Researcher: The target is a carboxypeptidase regulatory-like domain-containing protein from Myxococcota.

Target sequence: MLPSLPATIRRALRLCCALAALLTASACSNSASPTLPIPPPSALSSAPDDEGMVTIEGRNAVEGAMVSAFNERLEVGTIGVADDLGEFTLRLPAESGDSLSVWQSVGVQRGEILTIRVPDP

Starting nanobody, numbered sequentially along the chain: QVQLQESGGGLVQAGGSLRLSCAASAAIFSSNAMGWYRQAPGKERAAAAAADRGGRTSAADSVKGRFTISRDNAKNTVYLQMNSLKPEDTAVYYCAALSFSSRGQLYWGQGTQVTVSS

Here is the predicted structure of the unmutated complex.
């Protein structure tokens, strides 16, 4: 107990404990639960290459989930399978500024959809 | 009605090979990505391999290098070539079509049993 300490030191101690708790909780978070809606994976798109294709690099999928991406404008999609680390790579046609829908399917359940944007080169 | 029909399952010795086939209607085949899922005893159904309309493929780490998915567009058929089979590959294998226009709705076959003996 430190009742004689200045308010600024007590405030700093509270902030330090709050930051430590937040970091610990974030590091210990599980992304998957069979009793909850399936979350989308995390994913980012590359800019289009010379062939007009983008690469989506993703993570935080359930191991062995089918992962999907769909270009809403072109009405074209692709699929893949998440690896043992929950990571995946997808490749599909797209142009800069396109919106891509990304989701995972775990077993027979389709997860929530993430929308990402294709960047400029 | 059933629009996906699997065949080619059976009993095989470890180290052996099987080829699964899935016939689809032209509408399902031409419009969707195709894949194979498997469900081992006591486990949830999981993706084994998948192919998009452009012929790009992906496979689960546990089967990479051993399983190959391919599409025959003339026959509206997707295949799963399974080589170097292991007892842990024992499962019911399901053909699936994924509809992008329905935001990932899956259409399923009835499944075919694959049993790999030691």
């Amino acid at each position: 107990m430190l009742p004689s300490l200045p308010a600024t030191i007590r405030r700093a101690l509270r902030l330090c404990c709050a930051l430590a708790a937040l970091l610990t909780a974030s590091a210990c978070s599980n992304s998957a639960s069979p009793t909850l809606p399936i979350p989308p994976p995390s994913a980012l798109s590359s800019a289009p290459d010379d062939e007009g294709m983008v690469t989506i690099e993703g993570r935080n999928a359930v191991e062995g989930a089918m992962v999907s991406a769909f270009n809403e404008r072109l009405e074209v999609g692709t699929i893949g399978v998440a690896d043992d680390l929950g990571e995946f790579t997808l490749r599909l046609p797209a142009e800069s500024g396109d919106s891509l829908s990304v989701w995972q399917s775990v077993g027979v359940q389709r997860g929530e959809i993430l929308t990402i944007r294709v960047p400029d080169p | 009605q059933v629009q996906l029909q699997e065949s080619g399952g059976g009993l095989v010795q470890a180290g052996g090979s099987l080829r699964l086939s899935c016939a689809a209607s032209a509408a399902i085949f031409s419009s969707n990505a195709m894949g194979w899922y498997r469900q081992a005893p006591g486990k949830e159904r999981a993706a084994a391999a998948a192919a998009d309309r452009g012929g790009r493929t992906s496979a689960a780490d546990s089967v990479k290098g051993r399983f190959t998915i391919s599409r025959d567009n003339a026959k509206n058929t997707v295949y799963l070539q399974m080589n170097s089979l292991k007892p842990e590959d024992t499962a019911v294998y399901y053909c699936a079509a994924l509809s992008f226009s329905s935001r990932g709705q899956l259409y399923w076959g009835q499944g075919t049993q694959v049993t790999v003996s030691s």

Modeller: Every structure and every effect on binding discussed here is computed rather than measured.

Researcher: The first variant is D52N, in CDR2. Binder D52 rests against target T78 and hydrogen-bonds to it. What happens?

Modeller: Predicted affinity is about the same, so the starting design remains our reference, the best so far. N52 keeps both T78 interactions, touches target I79 and hydrogen-bonds to its backbone. The negative charge appears dispensable.

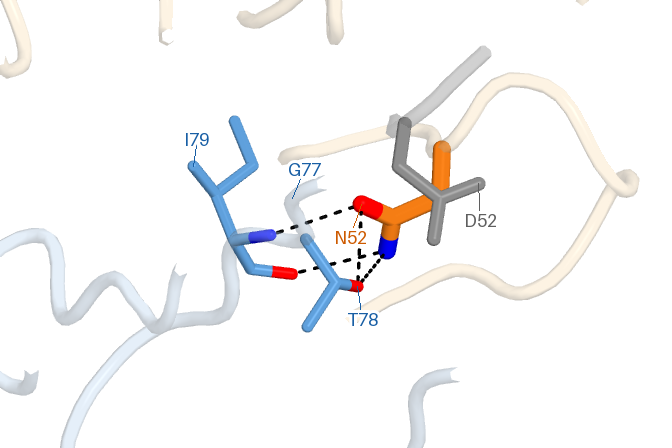
D52N beside target T78 and I79, with the old side chain gray, the new one orange and target residues blue. In every panel, a dashed line is a polar contact in that particular model; the text goes by what most predictions agree on, which may be fewer bonds.

Researcher: What about A51E, R103S and G104N? Binder A51 grazes target I79. In CDR3, R103 forms a salt bridge with target E72, contacts I113 and hydrogen-bonds through its backbone to R110, while G104 brushes target W103 and R110.

Modeller: Together they are predicted to be harmless, with no gain. E51 stays peripheral, S103 only skims R110, and N104 meets target W103. Binder F100 loses W103, while binder R56 settles against target R91. The salt bridge seems unnecessary, though other contacts could compensate.

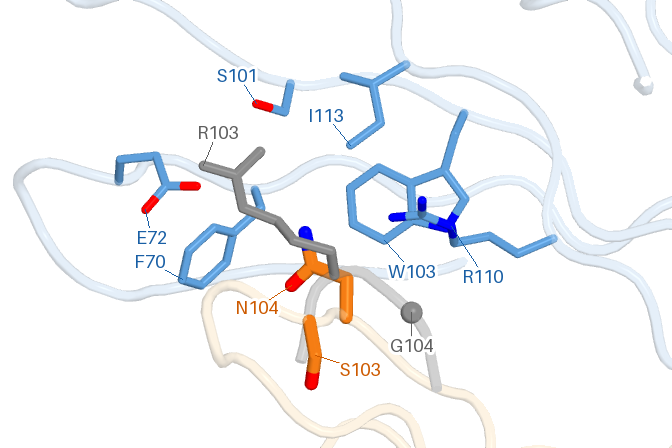
R103S and G104N near target E72, W103, R110 and I113.

Researcher: Suppose we combine D52E, S58D and R103P. Binder S58, in CDR2, lies against target G80 and hydrogen-bonds to the V81 backbone; D52 and R103 start with the contacts already described.

Modeller: No real change in affinity is expected. E52 still touches target T78, without the hydrogen bond. D58 keeps serine's interactions and also leans on V81. P103 meets target W103 and preserves the backbone bond to R110, which evidently needs no arginine on the binder.

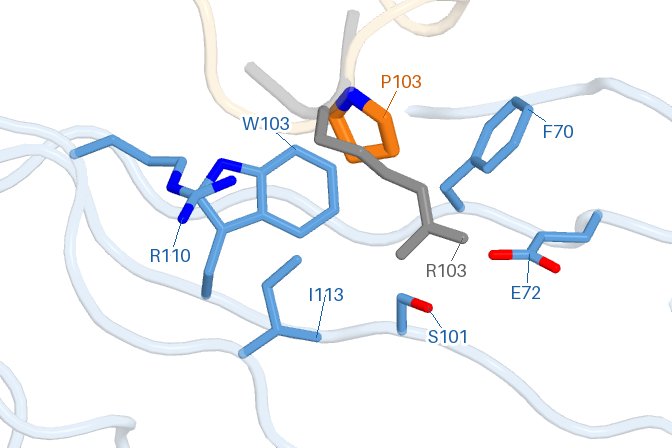
R103P with target E72, W103, R110 and I113.

Researcher: And F100Q with R103V? Both are in CDR3, where F100 contacts target F70, G77, T78, I79 and W103.

Modeller: Predicted affinity holds steady. Q100 merely brushes F70, and V103 hardly reaches target R110. The contacts do not explain why losing so much packing costs so little.

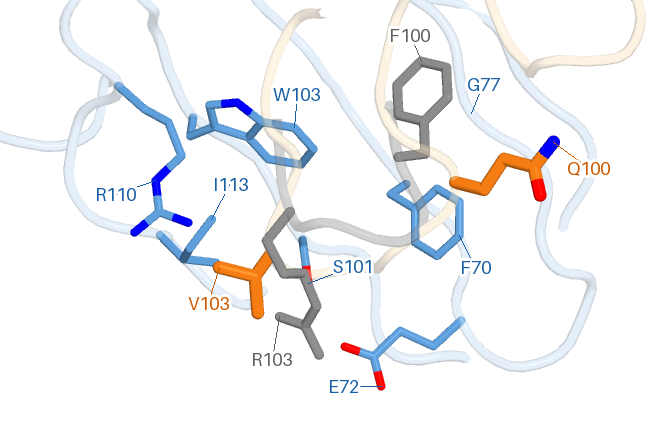
F100Q and R103V near target F70, E72, W103 and R110.

Researcher: Binder L106, also in CDR3, only grazes target S105 and G107. What does L106I do?

Modeller: The replacement is predicted to be harmless, but no improvement. Isoleucine skims the same residues, so rearranging this aliphatic side chain probably changes little at the interface.

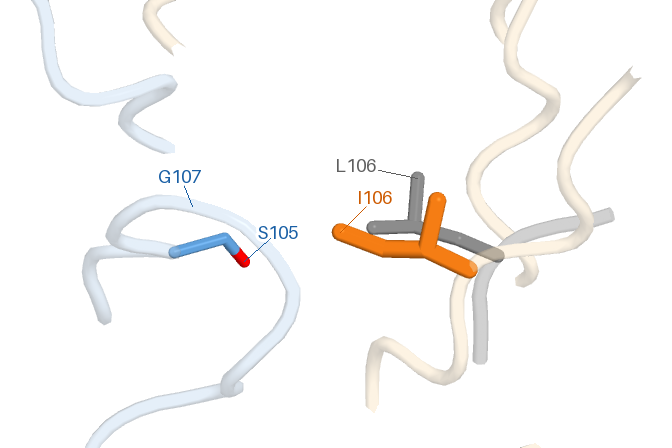
L106I beside target S105 and G107.

Researcher: Next come A33E and S58M. Binder A33, in CDR1, sits against target I79, and S58 contacts target G80 and V81.

Modeller: Predicted affinity falls sharply, and no reliable binding pose emerges. A charge beside hydrophobic I79 could be costly, as could losing serine's hydroxyl, but the two effects cannot be separated.

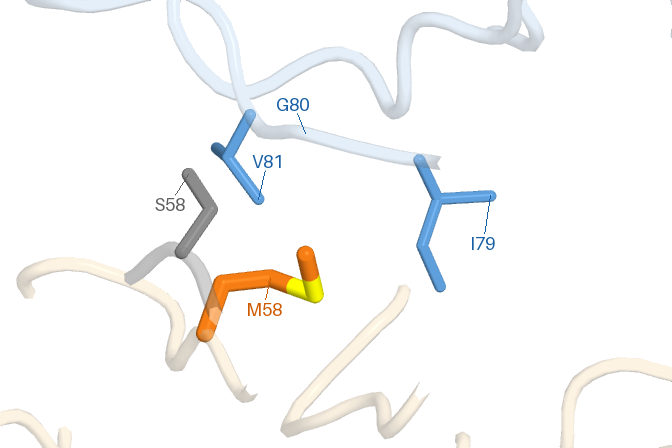
S58M with target I79, G80 and V81.

Researcher: How about A51M and F100Y, changing the binder's marginal contact with target I79 and its ring on the patch around target F70?

Modeller: Affinity is expected to stay much the same. M51 has no consistent partner, and Y100 retains only F70. Binder R56 lies against target R91, bringing like charges close. Again, phenylalanine's broad contact seems optional.

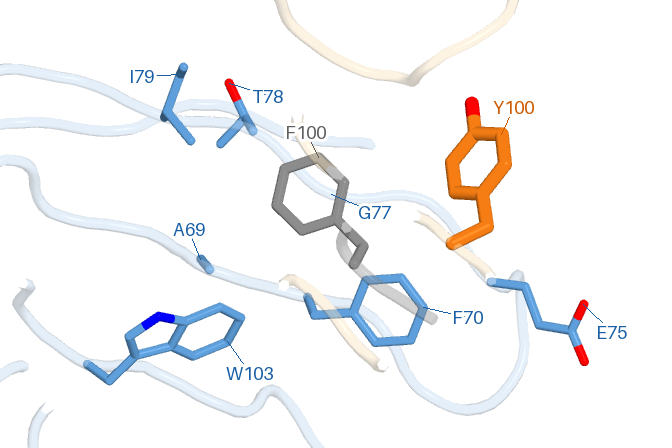
F100Y near target F70, G77, T78, I79 and W103.

Researcher: What does G104D do alone, given that this binder glycine just brushes target W103 and R110?

Modeller: It leaves predicted affinity essentially unchanged. D104 forms a salt bridge with R110, while binder F100 loses target I79. These may cancel, or the charge pair may barely repay the cost of shedding water.

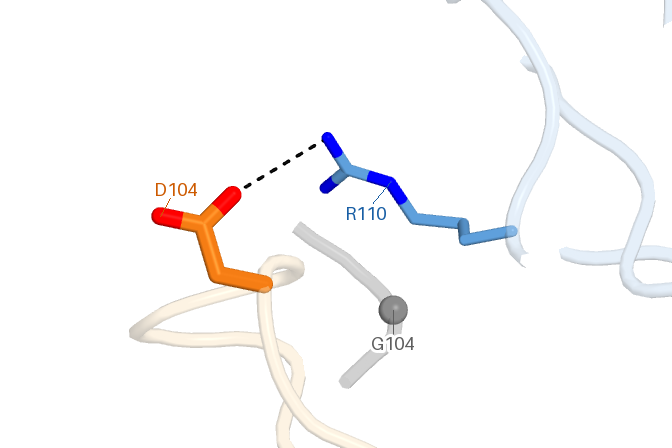
G104D beside target R110, with the old binder laid onto the new pose.

Researcher: Take S58N alone, at the serine that contacts target G80 and bonds to the V81 backbone.

Modeller: That is predicted to be harmful. N58 still touches G80 but lacks the hydrogen bond. Binder framework residue D61 also loses its packing against target D83 and D84 and its bond to the D84 backbone. The V81 bond, which aspartate preserves, may help seat this side of the nanobody.

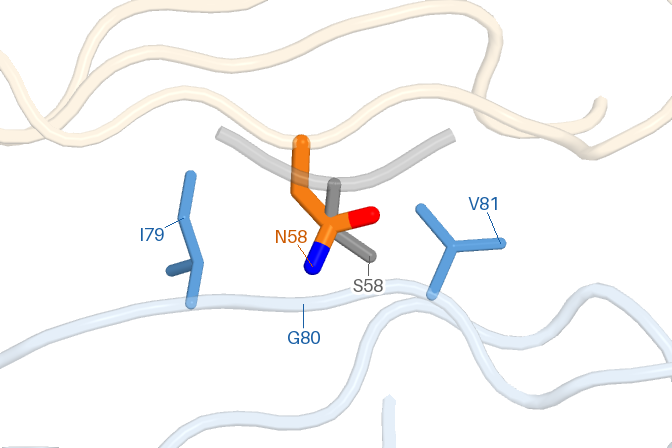
S58N beside target I79, G80 and V81.

Researcher: What of A59S and G104V? Binder A59, in CDR2, has only a glancing contact with target V81, as G104 does with target W103 and R110.

Modeller: The pair is predicted to be neutral. S59 remains marginal, V104 rests on W103, and binder A50 gains target G80. Binder F100 loses target I79, and binder R103 loses its salt bridge and backbone bond. Gains and losses may balance.

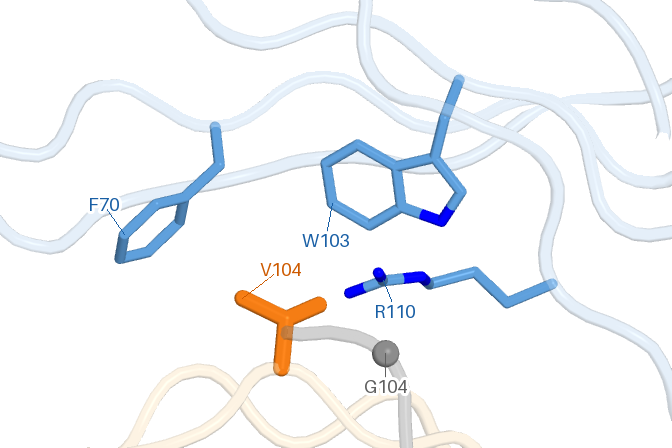
G104V with target F70, W103 and R110.

Researcher: Now A33L, A51Y and D52H. The original binder residues all lie along target T78 and I79.

Modeller: These are expected to reduce affinity greatly, and the nanobody cannot be placed with confidence. Three larger side chains may crowd that target strand, though none can be blamed individually.

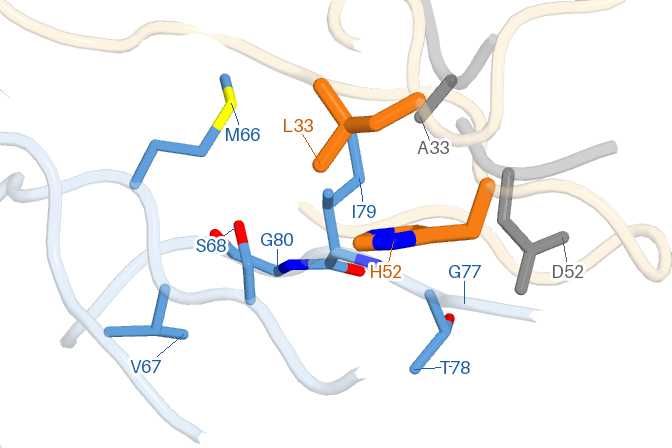
D52H and A33L near target M66, T78 and I79, with the variant laid onto the earlier design's pose.

Researcher: And D52S with L106K, replacing the aspartate bonded to target T78 and the leucine near target S105 and G107?

Modeller: Predicted affinity falls steeply, with no trustworthy pose to inspect. Serine might be too short to reach T78, or lysine might be repelled by target R110; both are conjectures.

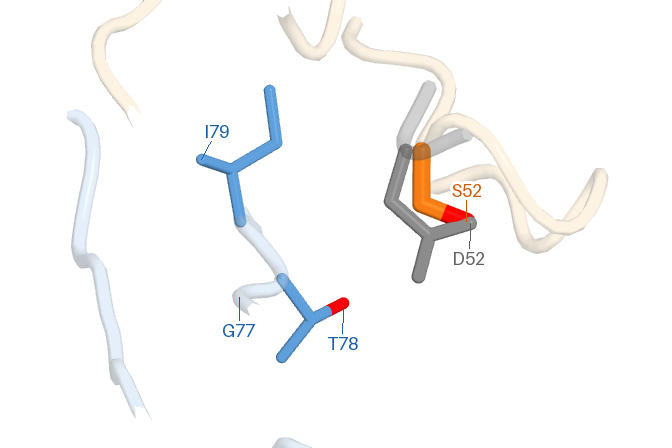
D52S near target G77, T78 and I79, with the variant laid onto the earlier design's pose.

Researcher: What if that same partner of target T78 changes alone, as D52M?

Modeller: This replacement is expected to reduce affinity. M52 lies against target T78 and I79 without the hydrogen bond, and binder D61 loses its hold on target D84. Since asparagine is tolerated, as is glutamate in combination, an acid or amide seems to suit this position better than a hydrophobic chain.

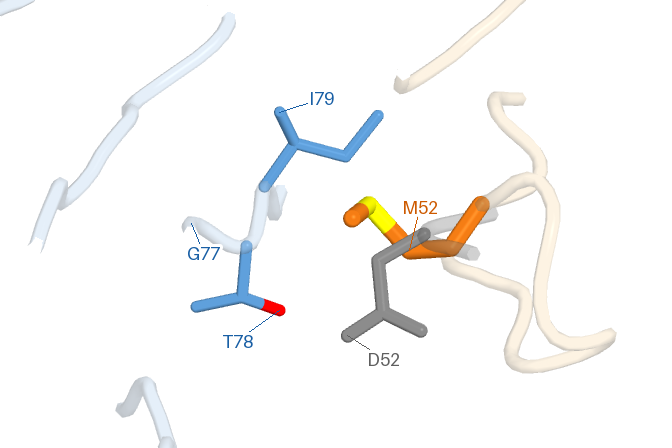
D52M beside target G77, T78 and I79.

Researcher: Still from the starting design, consider R56G, A59F and R103G. Binder R56, in CDR2, hydrogen-bonds to the target R91 backbone, A59 grazes target V81, and R103 engages target E72, R110 and I113.

Modeller: Predicted affinity rises, and this variant becomes the reference. G56 has no stable contact, F59 only brushes V81, and G103 keeps just the backbone bond to R110. The contacts do not explain the gain. Removing arginines near target arginines may ease repulsion, but no replacement is isolated.

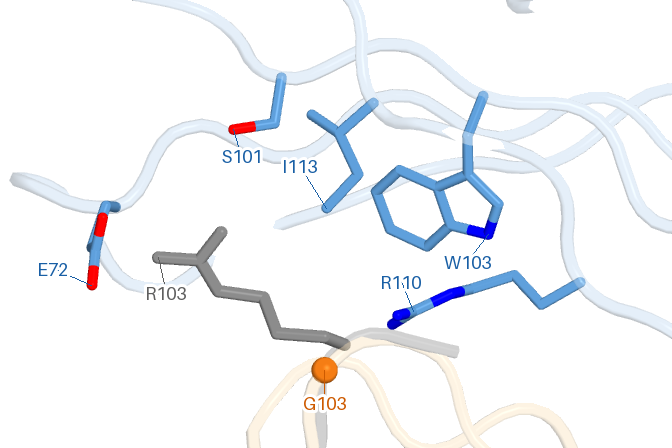
R103G with target E72, W103, R110 and I113.

Researcher: On that reference, what do A33N and L106Y do? Binder A33 contacts target I79, and L106 skims target S105 and G107.

Modeller: They are predicted to be helpful, and both carry forward. N33 keeps I79. Y106 hydrogen-bonds to target W103 and S105 and lies against R110. Elsewhere in CDR3, L98, S101 and S102 gain target M66, F70 and W103 respectively, while F100 loses target G77, T78 and W103. Tyrosine's ring and hydroxyl may anchor the loop, although N33 could contribute.

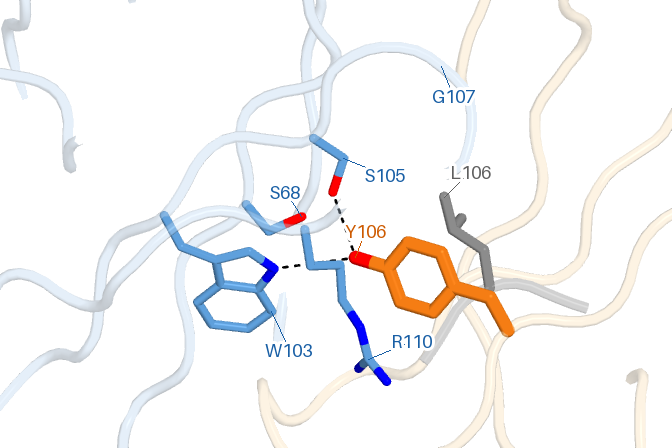
L106Y among target W103, S105, G107 and R110.

Researcher: What happens with F59A and Y106L? They restore the original residues at the light contact with target V81 and at the site bonded to target W103 and S105.

Modeller: A large fall in affinity is predicted, so the reference stands. A59 still grazes V81, but L106 only brushes target S105 and G107. The recent contacts of binder L98, S101 and S102 disappear, although binder Y37 gains a bond to the S105 backbone. Losing tyrosine is the likelier cause, but this pair cannot establish that.

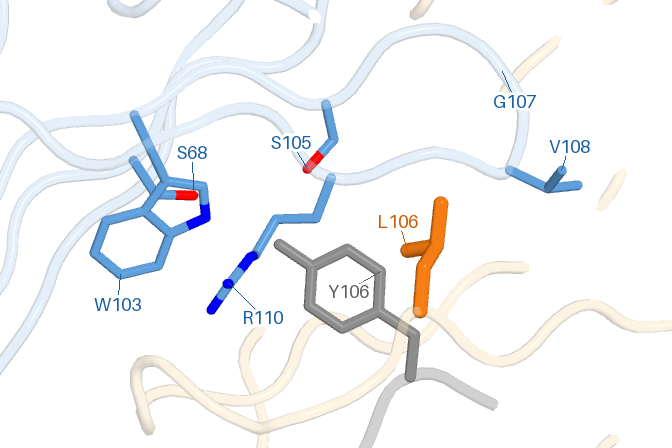
Y106L near target W103, S105, G107 and R110.

Researcher: Binder S102, in CDR3, touches target W103 and I113, and its backbone hydrogen-bonds to R110. How does S102W fare?

Modeller: It is expected to enhance affinity and joins the reference. W102 keeps those interactions, adds packing against R110 and hydrogen-bonds to the target G111 backbone. The indole probably suits this spot because it offers both a broad surface and a hydrogen-bond donor.

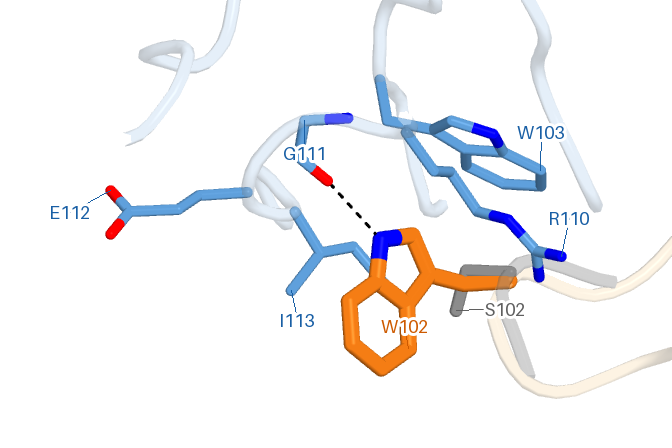
S102W with target W103, R110, G111 and I113.

Researcher: With W102 in place, what about Y106L alone, at the tyrosine contacting target W103, S105 and R110?

Modeller: It is predicted to be very harmful, so Y106 stays. L106 scarcely reaches S105, and binder L98, S101 and W102 lose target M66, F70 and W103 respectively. New contacts from binder N33, A50 and F100 to target G77, G80 and W103 apparently cannot compensate. This isolates the tyrosine's importance and suggests that it also positions the surrounding loop.

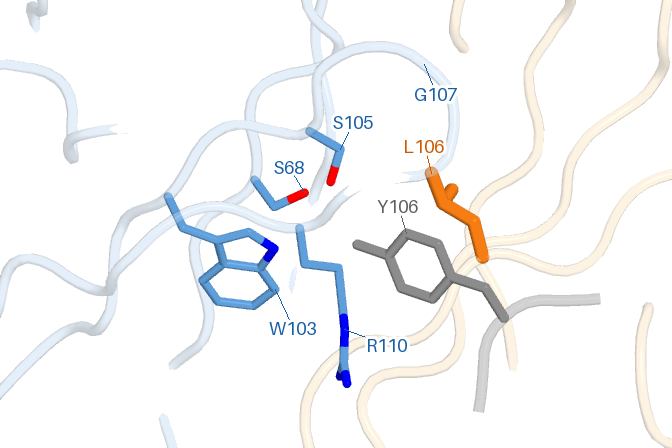
Y106L beside target S68, W103, S105 and R110.

Researcher: Consider A51G, D52F and S58D in CDR2. Binder A51 grazes target I79, D52 bonds to target T78, and S58 contacts target G80 and V81.

Modeller: Predicted affinity falls a long way, leaving the reference unchanged. G51 remains marginal and D58 keeps serine's contacts, but F52 only skims T78 and I79. Because S58D is tolerated in another combination and D52M is harmful alone, D52F is the leading suspect, though glycine could also loosen CDR2.

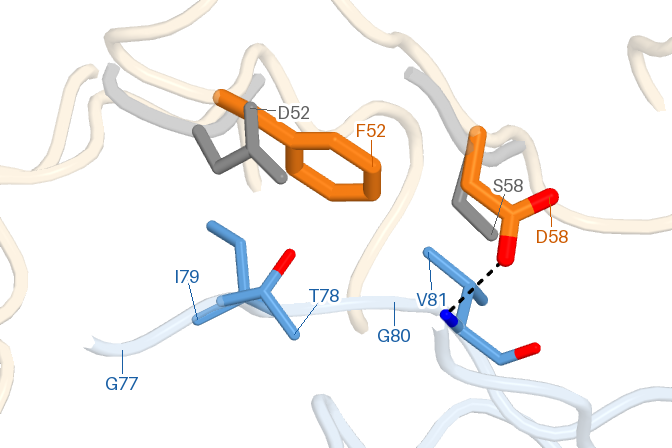
S58D and D52F along target T78, I79, G80 and V81.

Researcher: Which design comes out best overall?

Modeller: The one carrying A33N, R56G, A59F, S102W, R103G and L106Y. Its predicted affinity is far above the starting design's, and its interface is modelled with confidence.

Final sequence: QVQLQESGGGLVQAGGSLRLSCAASAAIFSSNNMGWYRQAPGKERAAAAAADRGGGTSFADSVKGRFTISRDNAKNTVYLQMNSLKPEDTAVYYCAALSFSWGGQYYWGQGTQVTVSS

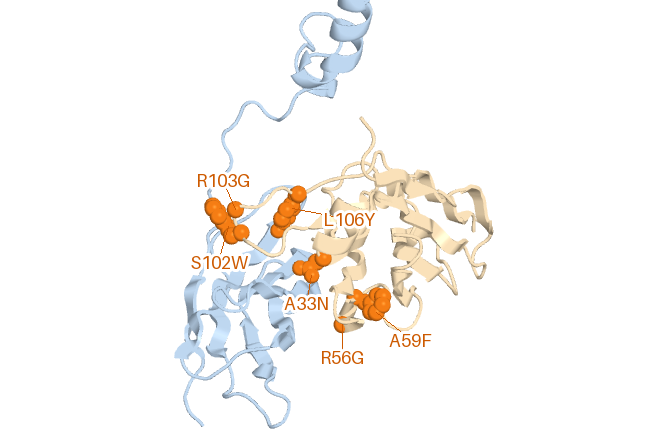
The whole final complex, with the target pale blue, the binder pale orange and side chains that differ from the start as orange spheres.

Researcher: What does this target want from a binder?

Modeller: The predictions favor CDR3 aromatics that can also hydrogen-bond: tyrosine at 106, reaching target W103, S105 and R110, and tryptophan at 102, reaching target W103, R110, G111 and I113. Single replacements support both. In CDR2, they favor aspartate or asparagine at 52 against target T78, and a residue at 58, such as serine, that bonds to the target V81 backbone.

Around these, binder N33, A50 and L98 cover target I79. In the framework, Y37 and A47 meet target M66, R45 and W108 meet target V108, and D61 meets target D83 and D84. Of these supporting positions, only 33 is varied, so the preferences of the others are unknown. Binder positions 100, 103 and 104 accept varied side chains in the starting design, and neither the original salt bridge at 103 nor an added one at 104 shows a clear benefit. G56, F59 and G103 are supported only as a group.

The predictions argue against leucine in place of Y106, methionine at 52 and asparagine at 58. Less certainly, because the evidence comes from combined replacements, they also discourage glutamate or leucine at 33, serine or aromatic rings at 52, methionine at 58 and lysine at 106.